Interviewer: The target is a ferrous iron transporter FeoA-like domain-containing protein from unclassified Chloroflexota, and the binder is an antibody Fv.

Target sequence: MAEDHLRISMSEMTAGEEGVVLEYQRGCMFKSRLASLGFTPGARVSMTQNYGHGPLIVTVRGTLVALGRGEAAKIIVERGH

Starting design: VH: EVQLQESGPSLVKPSQTLSLTCSVTGDSVTSDLWSWIRKFPGNKLEYMGYIRLNGGTVYHPSLKSRISITRDTSKNQYYLQLNSVTTEDTATYYCASDLRYVWGAGTTVTVSS VL: DIVLTQSPATLSVTPGDSVSLSCRASQSVGSSLHWYQQKSHESPRLLIKYADDLESGIPSRFSGSGSGTDFTLSINSVETEDFGMYFCQQGYRFPLTFGGGTKLEIK

Predicted starting complex, target first:
Amino acid sequence: MAEDHLRISMSEMTAGEEGVVLEYQRGCMFKSRLASLGFTPGARVSMTQNYGHGPLIVTVRGTLVALGRGEAAKIIVERGH
Amino acid sequence: EVQLQESGPSLVKPSQTLSLTCSVTGDSVTSDLWSWIRKFPGNKLEYMGYIRLNGGTVYHPSLKSRISITRDTSKNQYYLQLNSVTTEDTATYYCASDLRYVWGAGTTVTVSS
Amino acid sequence: DIVLTQSPATLSVTPGDSVSLSCRASQSVGSSLHWYQQKSHESPRLLIKYADDLESGIPSRFSGSGSGTDFTLSINSVETEDFGMYFCQQGYRFPLTFGGGTKLEIK
């Protein structure tokens, strides 16, 4: 059983993980864009692709969205849903 | 503006159950991670656990066998129940909002015969 | 569990002095390190979240820095209202943990 990191950045999620968006870290310069894509507090997300480098692919509100790692690093997610 | 207020007994006998209420105003008890934190004599703080937005709970491993955190959405309250208390459970108990970083005033509970 | 070690345990200063309080984590917490102030008979008050994000309403003489394992809370020109306890808290990995505190007191 993997240790459960309950409040992590989205960039730390592995493929197949699900979570809920909690907040954006300070210095997030992408809040408007992320909100328009559905990454708002309370939104359920699922990590589709995270190879540790390059863009991440995340499912939010039924839509696949590609995020840069800088963007994903600023989204705090609660795992274990 | 969110405010939290703890209520409950100030004295509990050993082996009994400690029950506390946190009354939340200014937001829904379903819109945050609502926690219980206690401060022991000597200023040591312990994060006891929390209830998630969806009602799921997460507890400190050392308390898992005797702690319960629940909520009542119609009263906008959440609760701490700590079973089988000992004098080592004597502390000031705080309820808190984790996403707003706001704490209640605290309530001191003494466990003594 | 991630242990947070605060130093010094007590810091005695005269108003007007500038001070730094240290919090060291036993393993990396990234930037998920928060600072609270607690005065006698009061609840803790958030000063800084995520290492360096000054909370609204907190005087600008407070600042934070660090990442990973080494974090610092700085107070430029301490005022009489600043005396009290200071705690760091990591929000990275459950169980969430607090440091043992630094008491800031008048010399």

How does this design sit?

Designer: Its heavy-chain loops lie against the target's strands. Heavy-chain Leu33 and Leu99 rest on target Leu22, while Tyr47 and Asp98 engage target Arg7, Tyr50 and Arg52 engage target Glu78, and Tyr101 hydrogen-bonds to target Glu23. Light-chain Tyr50 also bonds to Glu23, and light-chain Asp52 and Asp53 pair with target Arg26.

Numbering is sequential along each chain. All structures and binding effects here are computed, not measured.

Interviewer: What does heavy-chain Y50E do, in CDR-H2?

Designer: It is predicted to bind more weakly. The tyrosine lies against target Glu78 and hydrogen-bonds to it, whereas glutamate yields no reliable placement. It may bring its negative charge too near Glu78. The starting design remains the baseline.

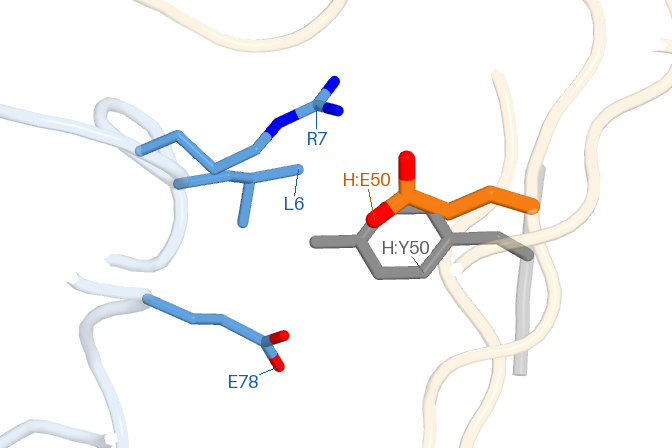
Heavy-chain Y50E near target Leu6, Arg7 and Glu78, with the old side chain gray, the new one orange and target residues blue. Throughout, dashed lines are the polar contacts of just the one model drawn; the description keeps to bonds found in a majority of the models.

Interviewer: And light-chain Y92R, in CDR-L3?

Designer: The calculation favors it, so it becomes the baseline. The tyrosine only grazes target His5, Arg7 and Glu12. Arginine settles against His5 and forms a salt bridge with Glu12, probably helped by its reach and positive charge. The gain comes despite light-chain Asp52 losing a backbone hydrogen bond, and Asp53 its salt bridge, to target Arg26.

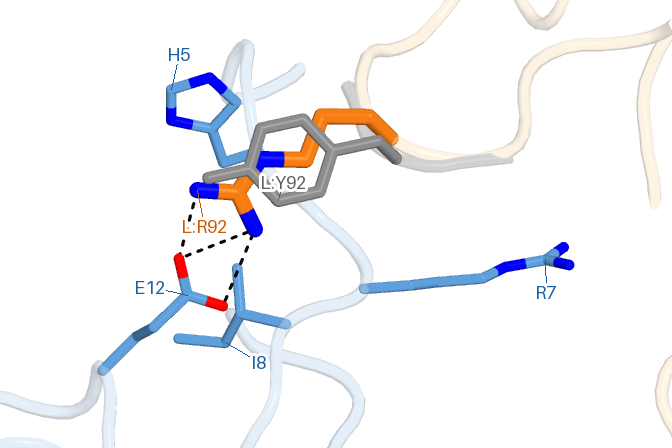
Light-chain Y92R with target His5, Arg7, Ile8 and Glu12.

Interviewer: How does heavy-chain Y50D compare?

Designer: Predicted binding is essentially unchanged, and the baseline stays. Aspartate trades the tyrosine's contacts with target Arg7 and Glu78 for a salt bridge to Arg7. Meanwhile, heavy-chain Arg52 sits near the like-charged Arg7 and loses its bond to the backbone of target Gly80, perhaps offsetting the gain. Negative charge alone therefore seems not to explain the glutamate result, and length may matter.

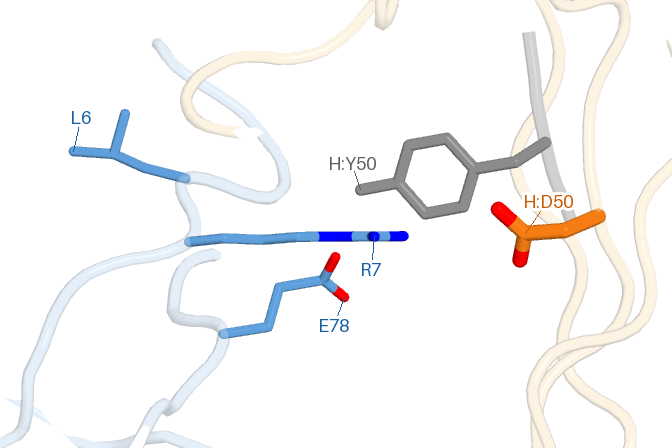
Heavy-chain Y50D beside target Leu6, Arg7 and Glu78.

Interviewer: What about heavy-chain Y101M, in CDR-H3?

Designer: This replacement is disfavored by the calculation. Tyrosine hydrogen-bonds to target Glu23, but methionine has no hydroxyl and makes no lasting contact. Light-chain Tyr50 also comes away from target Gln25, so both losses may contribute.

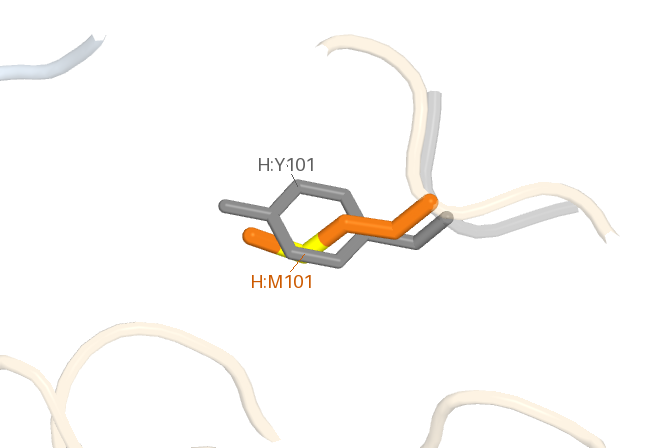
Heavy-chain Y101M, with the old binder overlaid on the new pose and no target residue near enough to draw.

Interviewer: Staying in that loop, what happens with heavy-chain D98W?

Designer: It is predicted to bind far more weakly. Aspartate forms a salt bridge with target Arg7, and with tryptophan the complex has no dependable arrangement. Losing the charge while adding a large ring is the likely problem.

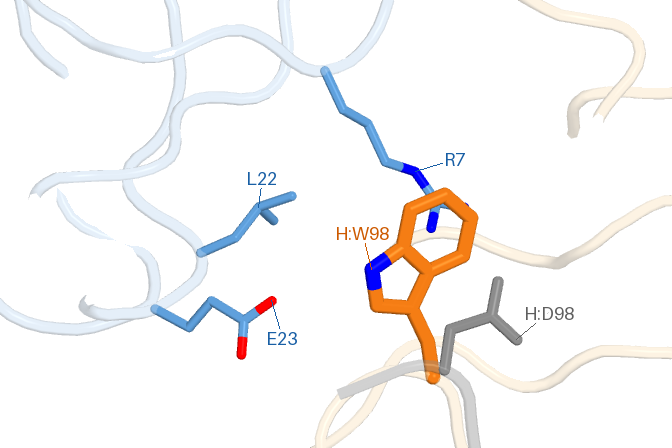
Heavy-chain D98W overlaid on the earlier design's pose, with target Arg7, Leu22 and Glu23.

Interviewer: Does heavy-chain V58F, in CDR-H2, change anything?

Designer: The calculation is indifferent, so valine stays. Both side chains lean on target Leu6. There seems to be room for a bigger hydrophobic group, but no reward for it.

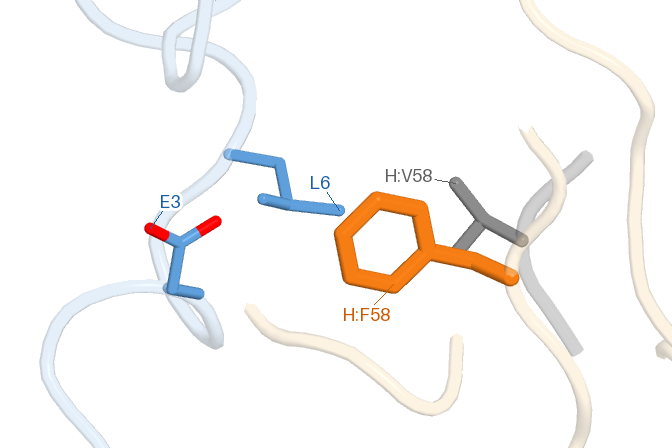
Heavy-chain V58F near target Glu3 and Leu6.

Interviewer: How does heavy-chain R52L fare, in the same loop?

Designer: The calculation strongly disfavors it. Arginine lies against target Glu78 and His81, pairs with the charge of Glu78 and hydrogen-bonds to the Gly80 backbone. Leucine can supply neither polar interaction, which plausibly explains why no convincing pose emerges.

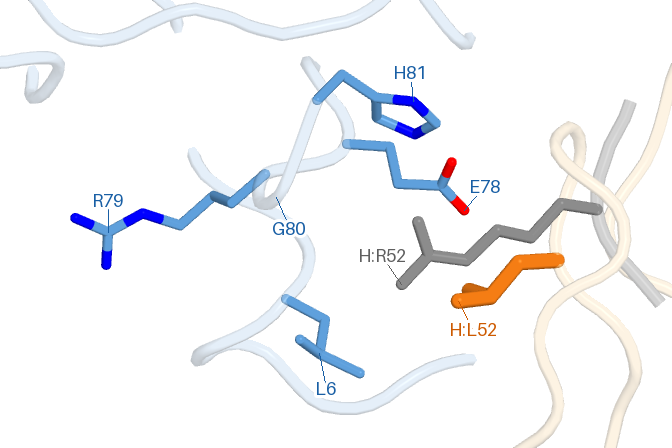
Heavy-chain R52L with target Leu6, Glu78, Arg79, Gly80 and His81.

Interviewer: And heavy-chain D98E?

Designer: Predicted binding holds level. Glutamate keeps the salt bridge to target Arg7, and light-chain Arg92 adds a backbone-to-backbone hydrogen bond with target Leu6. Either acid appears to serve, and the baseline keeps aspartate.

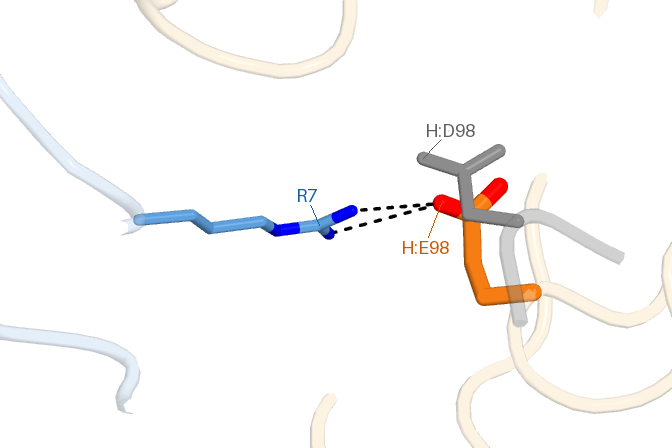
Heavy-chain D98E beside target Arg7.

Interviewer: What comes of heavy-chain L33F, in CDR-H1?

Designer: Much weaker binding is predicted. Leucine rests on target Leu22, while the phenylalanine design cannot be placed with confidence. Both are hydrophobic, so the rigid ring's size or shape is the likelier obstacle.

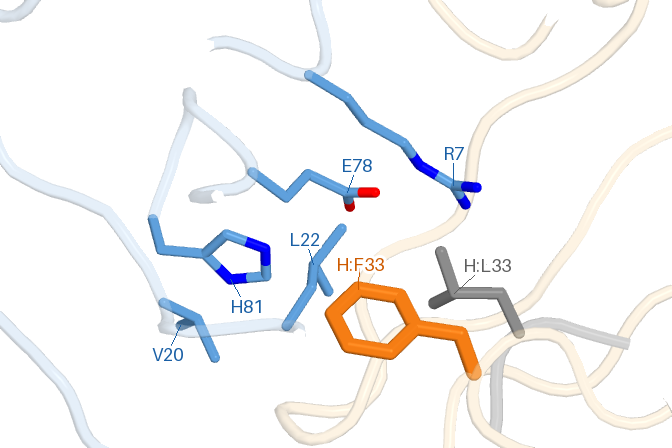
Heavy-chain L33F among target Arg7, Val20, Leu22, Glu78 and His81.

Interviewer: What about light-chain R93T, in CDR-L3?

Designer: It is neither favored nor disfavored, and arginine stays. Arginine contacts target Asp4 and His5, with a salt bridge to Asp4, whereas threonine merely brushes them and Leu6. Elsewhere, the salt bridge to target Arg26 passes from light-chain Asp52 to Asp53. The Asp4 pairing looks dispensable here.

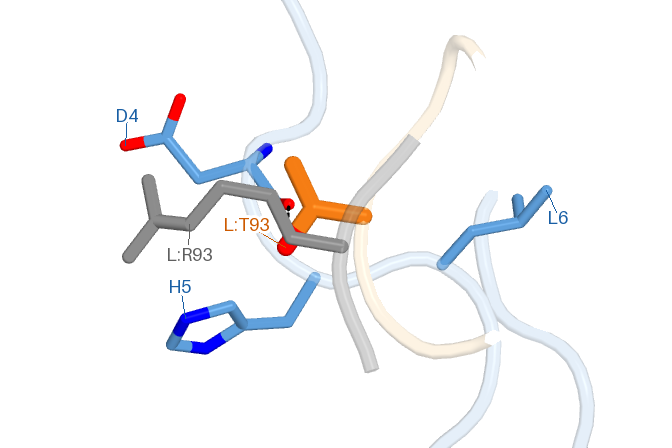
Light-chain R93T with target Asp4, His5 and Leu6.

Interviewer: How does heavy-chain L99F do, in CDR-H3?

Designer: This design is heavily disfavored by the calculation. Leucine fits against target Leu22 and Glu23, and phenylalanine leaves the pose uncertain. As at heavy-chain position 33, hydrophobicity seems insufficient without the matching shape.

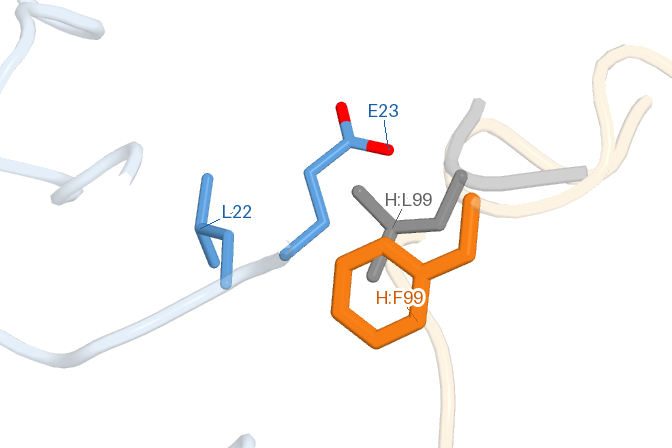
Heavy-chain L99F overlaid on the earlier design's pose, with target Leu22 and Glu23.

Interviewer: And heavy-chain Y50H?

Designer: It is predicted to bind about as tightly as the baseline, which stays. Histidine keeps the tyrosine's packing and hydrogen bond with target Glu78, though not its Arg7 contact. Nearby, heavy-chain Leu53 reaches target Gly42 and Arg52 loses its Gly80 bond. A smaller polar ring apparently does much the same job.

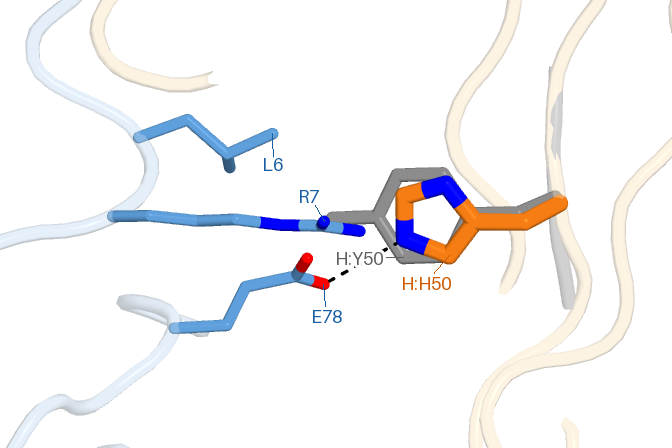
Heavy-chain Y50H near target Leu6, Arg7 and Glu78, with the old binder overlaid on the new pose.

Interviewer: What does heavy-chain L33R do?

Designer: It is predicted to bind far more weakly, with no trustworthy pose. Arginine puts a long, charged group where leucine meets the nonpolar target Leu22. Together with phenylalanine, this suggests a preference for a compact hydrophobic residue.

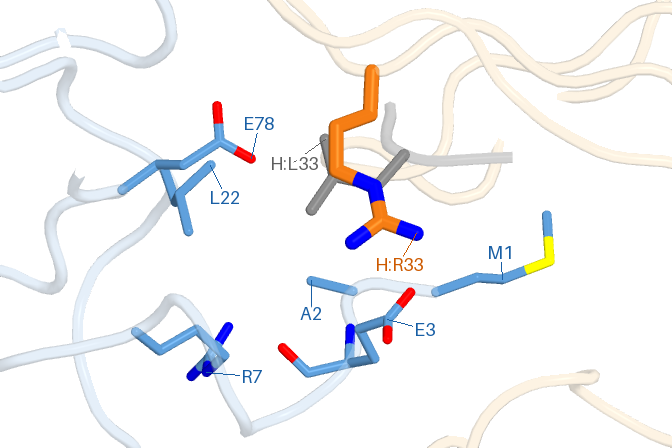
Heavy-chain L33R with target Met1, Ala2, Glu3, Arg7, Leu22 and Glu78.

Interviewer: How about heavy-chain D98P?

Designer: The calculation disfavors it by a wide margin, and the binder finds no settled position. Proline cannot replace the salt bridge to target Arg7 and may also distort the loop. Of the residues tried here, only the acids preserve predicted binding.

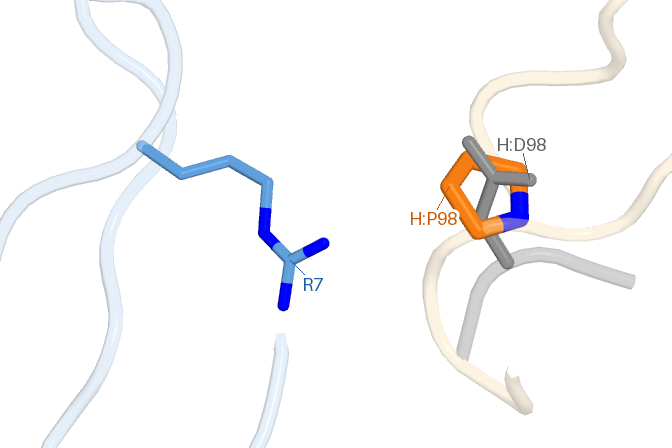
Heavy-chain D98P beside target Arg7.

Interviewer: And heavy-chain L99K?

Designer: Predicted binding is much weaker, and the pose is unreliable. Lysine might seem a partner for target Glu23, but the leucine it replaces also covers target Leu22. Neither a charged chain nor an aromatic ring seems to reproduce that fit.

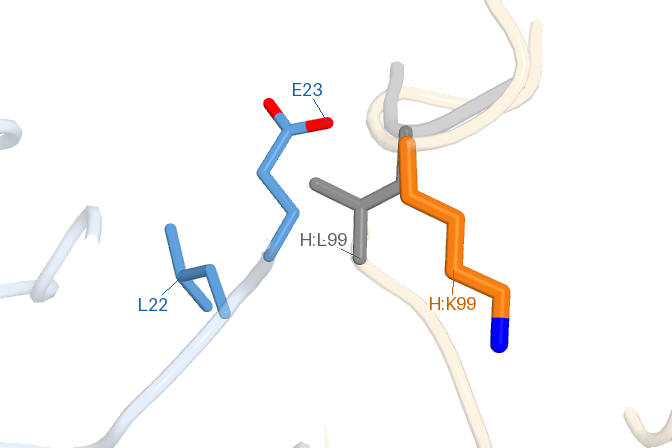
Heavy-chain L99K overlaid on the earlier design's pose, with target Leu22 and Glu23.

Interviewer: What happens with light-chain F94M, in CDR-L3?

Designer: This design is predicted to bind more tightly and becomes the baseline, keeping Y92R. The backbone-to-backbone hydrogen bond with target Asp4 survives, while packing moves from target Leu6 to Asp4. Flexible methionine may follow this helical stretch more easily than a ring, though the contacts alone don't explain the gain.

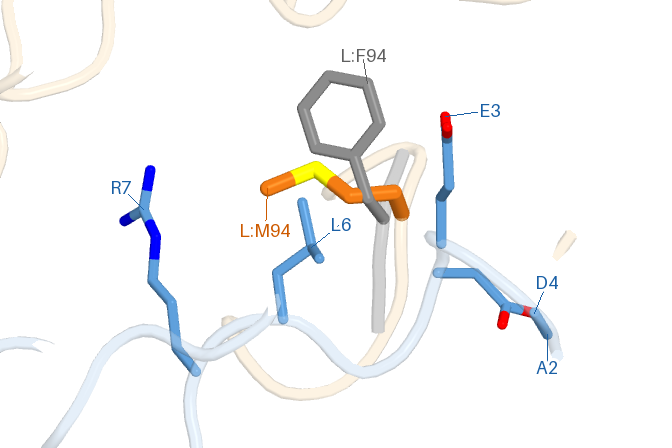
Light-chain F94M with target Ala2, Glu3, Asp4, Leu6 and Arg7.

Interviewer: What about heavy-chain L53R, in CDR-H2?

Designer: It is strongly disfavored by the calculation. Leucine only skims target Val20, Val21, Leu22, Gly42 and Glu78, yet arginine leaves no credible pose. Such light contacts explain little, but this largely nonpolar patch may not accommodate a long, charged side chain.

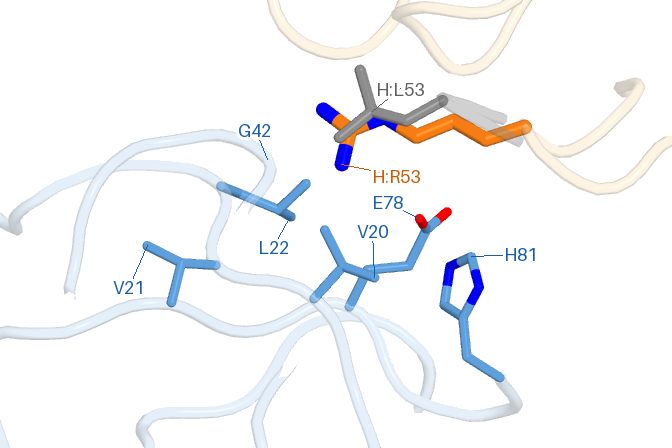
Heavy-chain L53R among target Val20, Val21, Leu22, Gly42, Glu78 and His81.

Interviewer: How does light-chain Y50N fare, in CDR-L2?

Designer: The calculation favors it, making it the baseline. Tyrosine hydrogen-bonds to target Glu23 and lies against Glu23, Gln25 and Ile76. Asparagine touches only Glu23, and the binder shifts. Heavy-chain Tyr50 gains a hydrogen bond to target Arg7, heavy-chain Leu99 reaches target Pro41, and light-chain Ser31 bonds to the backbone of target Arg26.

In exchange, heavy-chain Leu33 leaves target Leu22, and heavy-chain Tyr47 and Asp98 lose their bonds to Arg7. The smaller side chain probably permits a better overall fit.

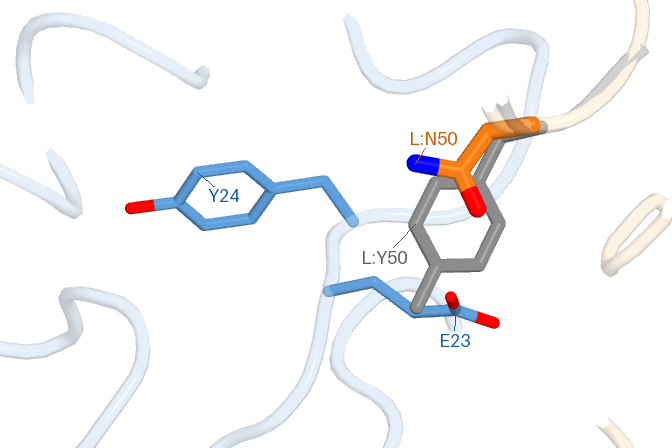
Light-chain Y50N near target Glu23 and Tyr24, with the old binder overlaid on the new pose.

Interviewer: Which design is best overall?

Designer: The one with light-chain Y50N/Y92R/F94M and an unchanged heavy chain. It is predicted to bind far more tightly than the starting design, with moderate confidence in the modelled interface.

Final design: VH: EVQLQESGPSLVKPSQTLSLTCSVTGDSVTSDLWSWIRKFPGNKLEYMGYIRLNGGTVYHPSLKSRISITRDTSKNQYYLQLNSVTTEDTATYYCASDLRYVWGAGTTVTVSS VL: DIVLTQSPATLSVTPGDSVSLSCRASQSVGSSLHWYQQKSHESPRLLIKNADDLESGIPSRFSGSGSGTDFTLSINSVETEDFGMYFCQQGRRMPLTFGGGTKLEIK

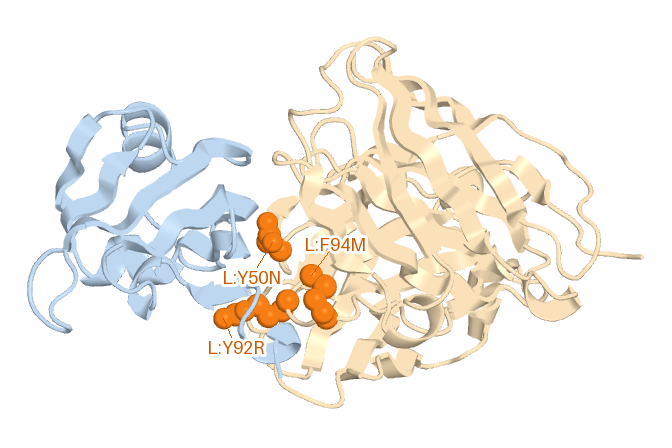
The whole final complex, with the target pale blue, the binder pale orange and side chains that differ from the start as orange spheres.

Interviewer: So what does this target want from a binder?

Designer: The predictions favor compact hydrophobic contacts on its strands, bordered by polar partners. In the final pose, heavy-chain Leu99 covers target Leu22 and Pro41, and heavy-chain Leu53 meets target Gly42. Heavy-chain Arg52 provides a long, positive partner for target Glu78 and bonds with Arg79 and His81. Heavy-chain Tyr50 links target Arg7 and Glu78, although histidine and aspartate are tolerated before the shift.

On the light chain, they favor a small polar residue at 50, flexible methionine at 94 against target Glu3, Leu6 and Arg7, and arginine at 92, although its Glu12 pairing is not evident in the final pose. Light-chain Ser31 and Ser32 supply hydrogen bonds along target Glu23, Gln25 and Arg26, while light-chain Asp52, Asp53 and Arg93 complement the charges of target Arg26, Lys31 and Asp4, respectively.

On the heavy chain, the predictions argue against phenylalanine or a positive charge at 33 and 99, glutamate at 50, leucine at 52, arginine at 53, losing the acid at 98, and methionine at 101. Those preferences all come from before the shift, so they are less certain in the final pose, especially at 33, 98 and 101, where the original contacts no longer appear.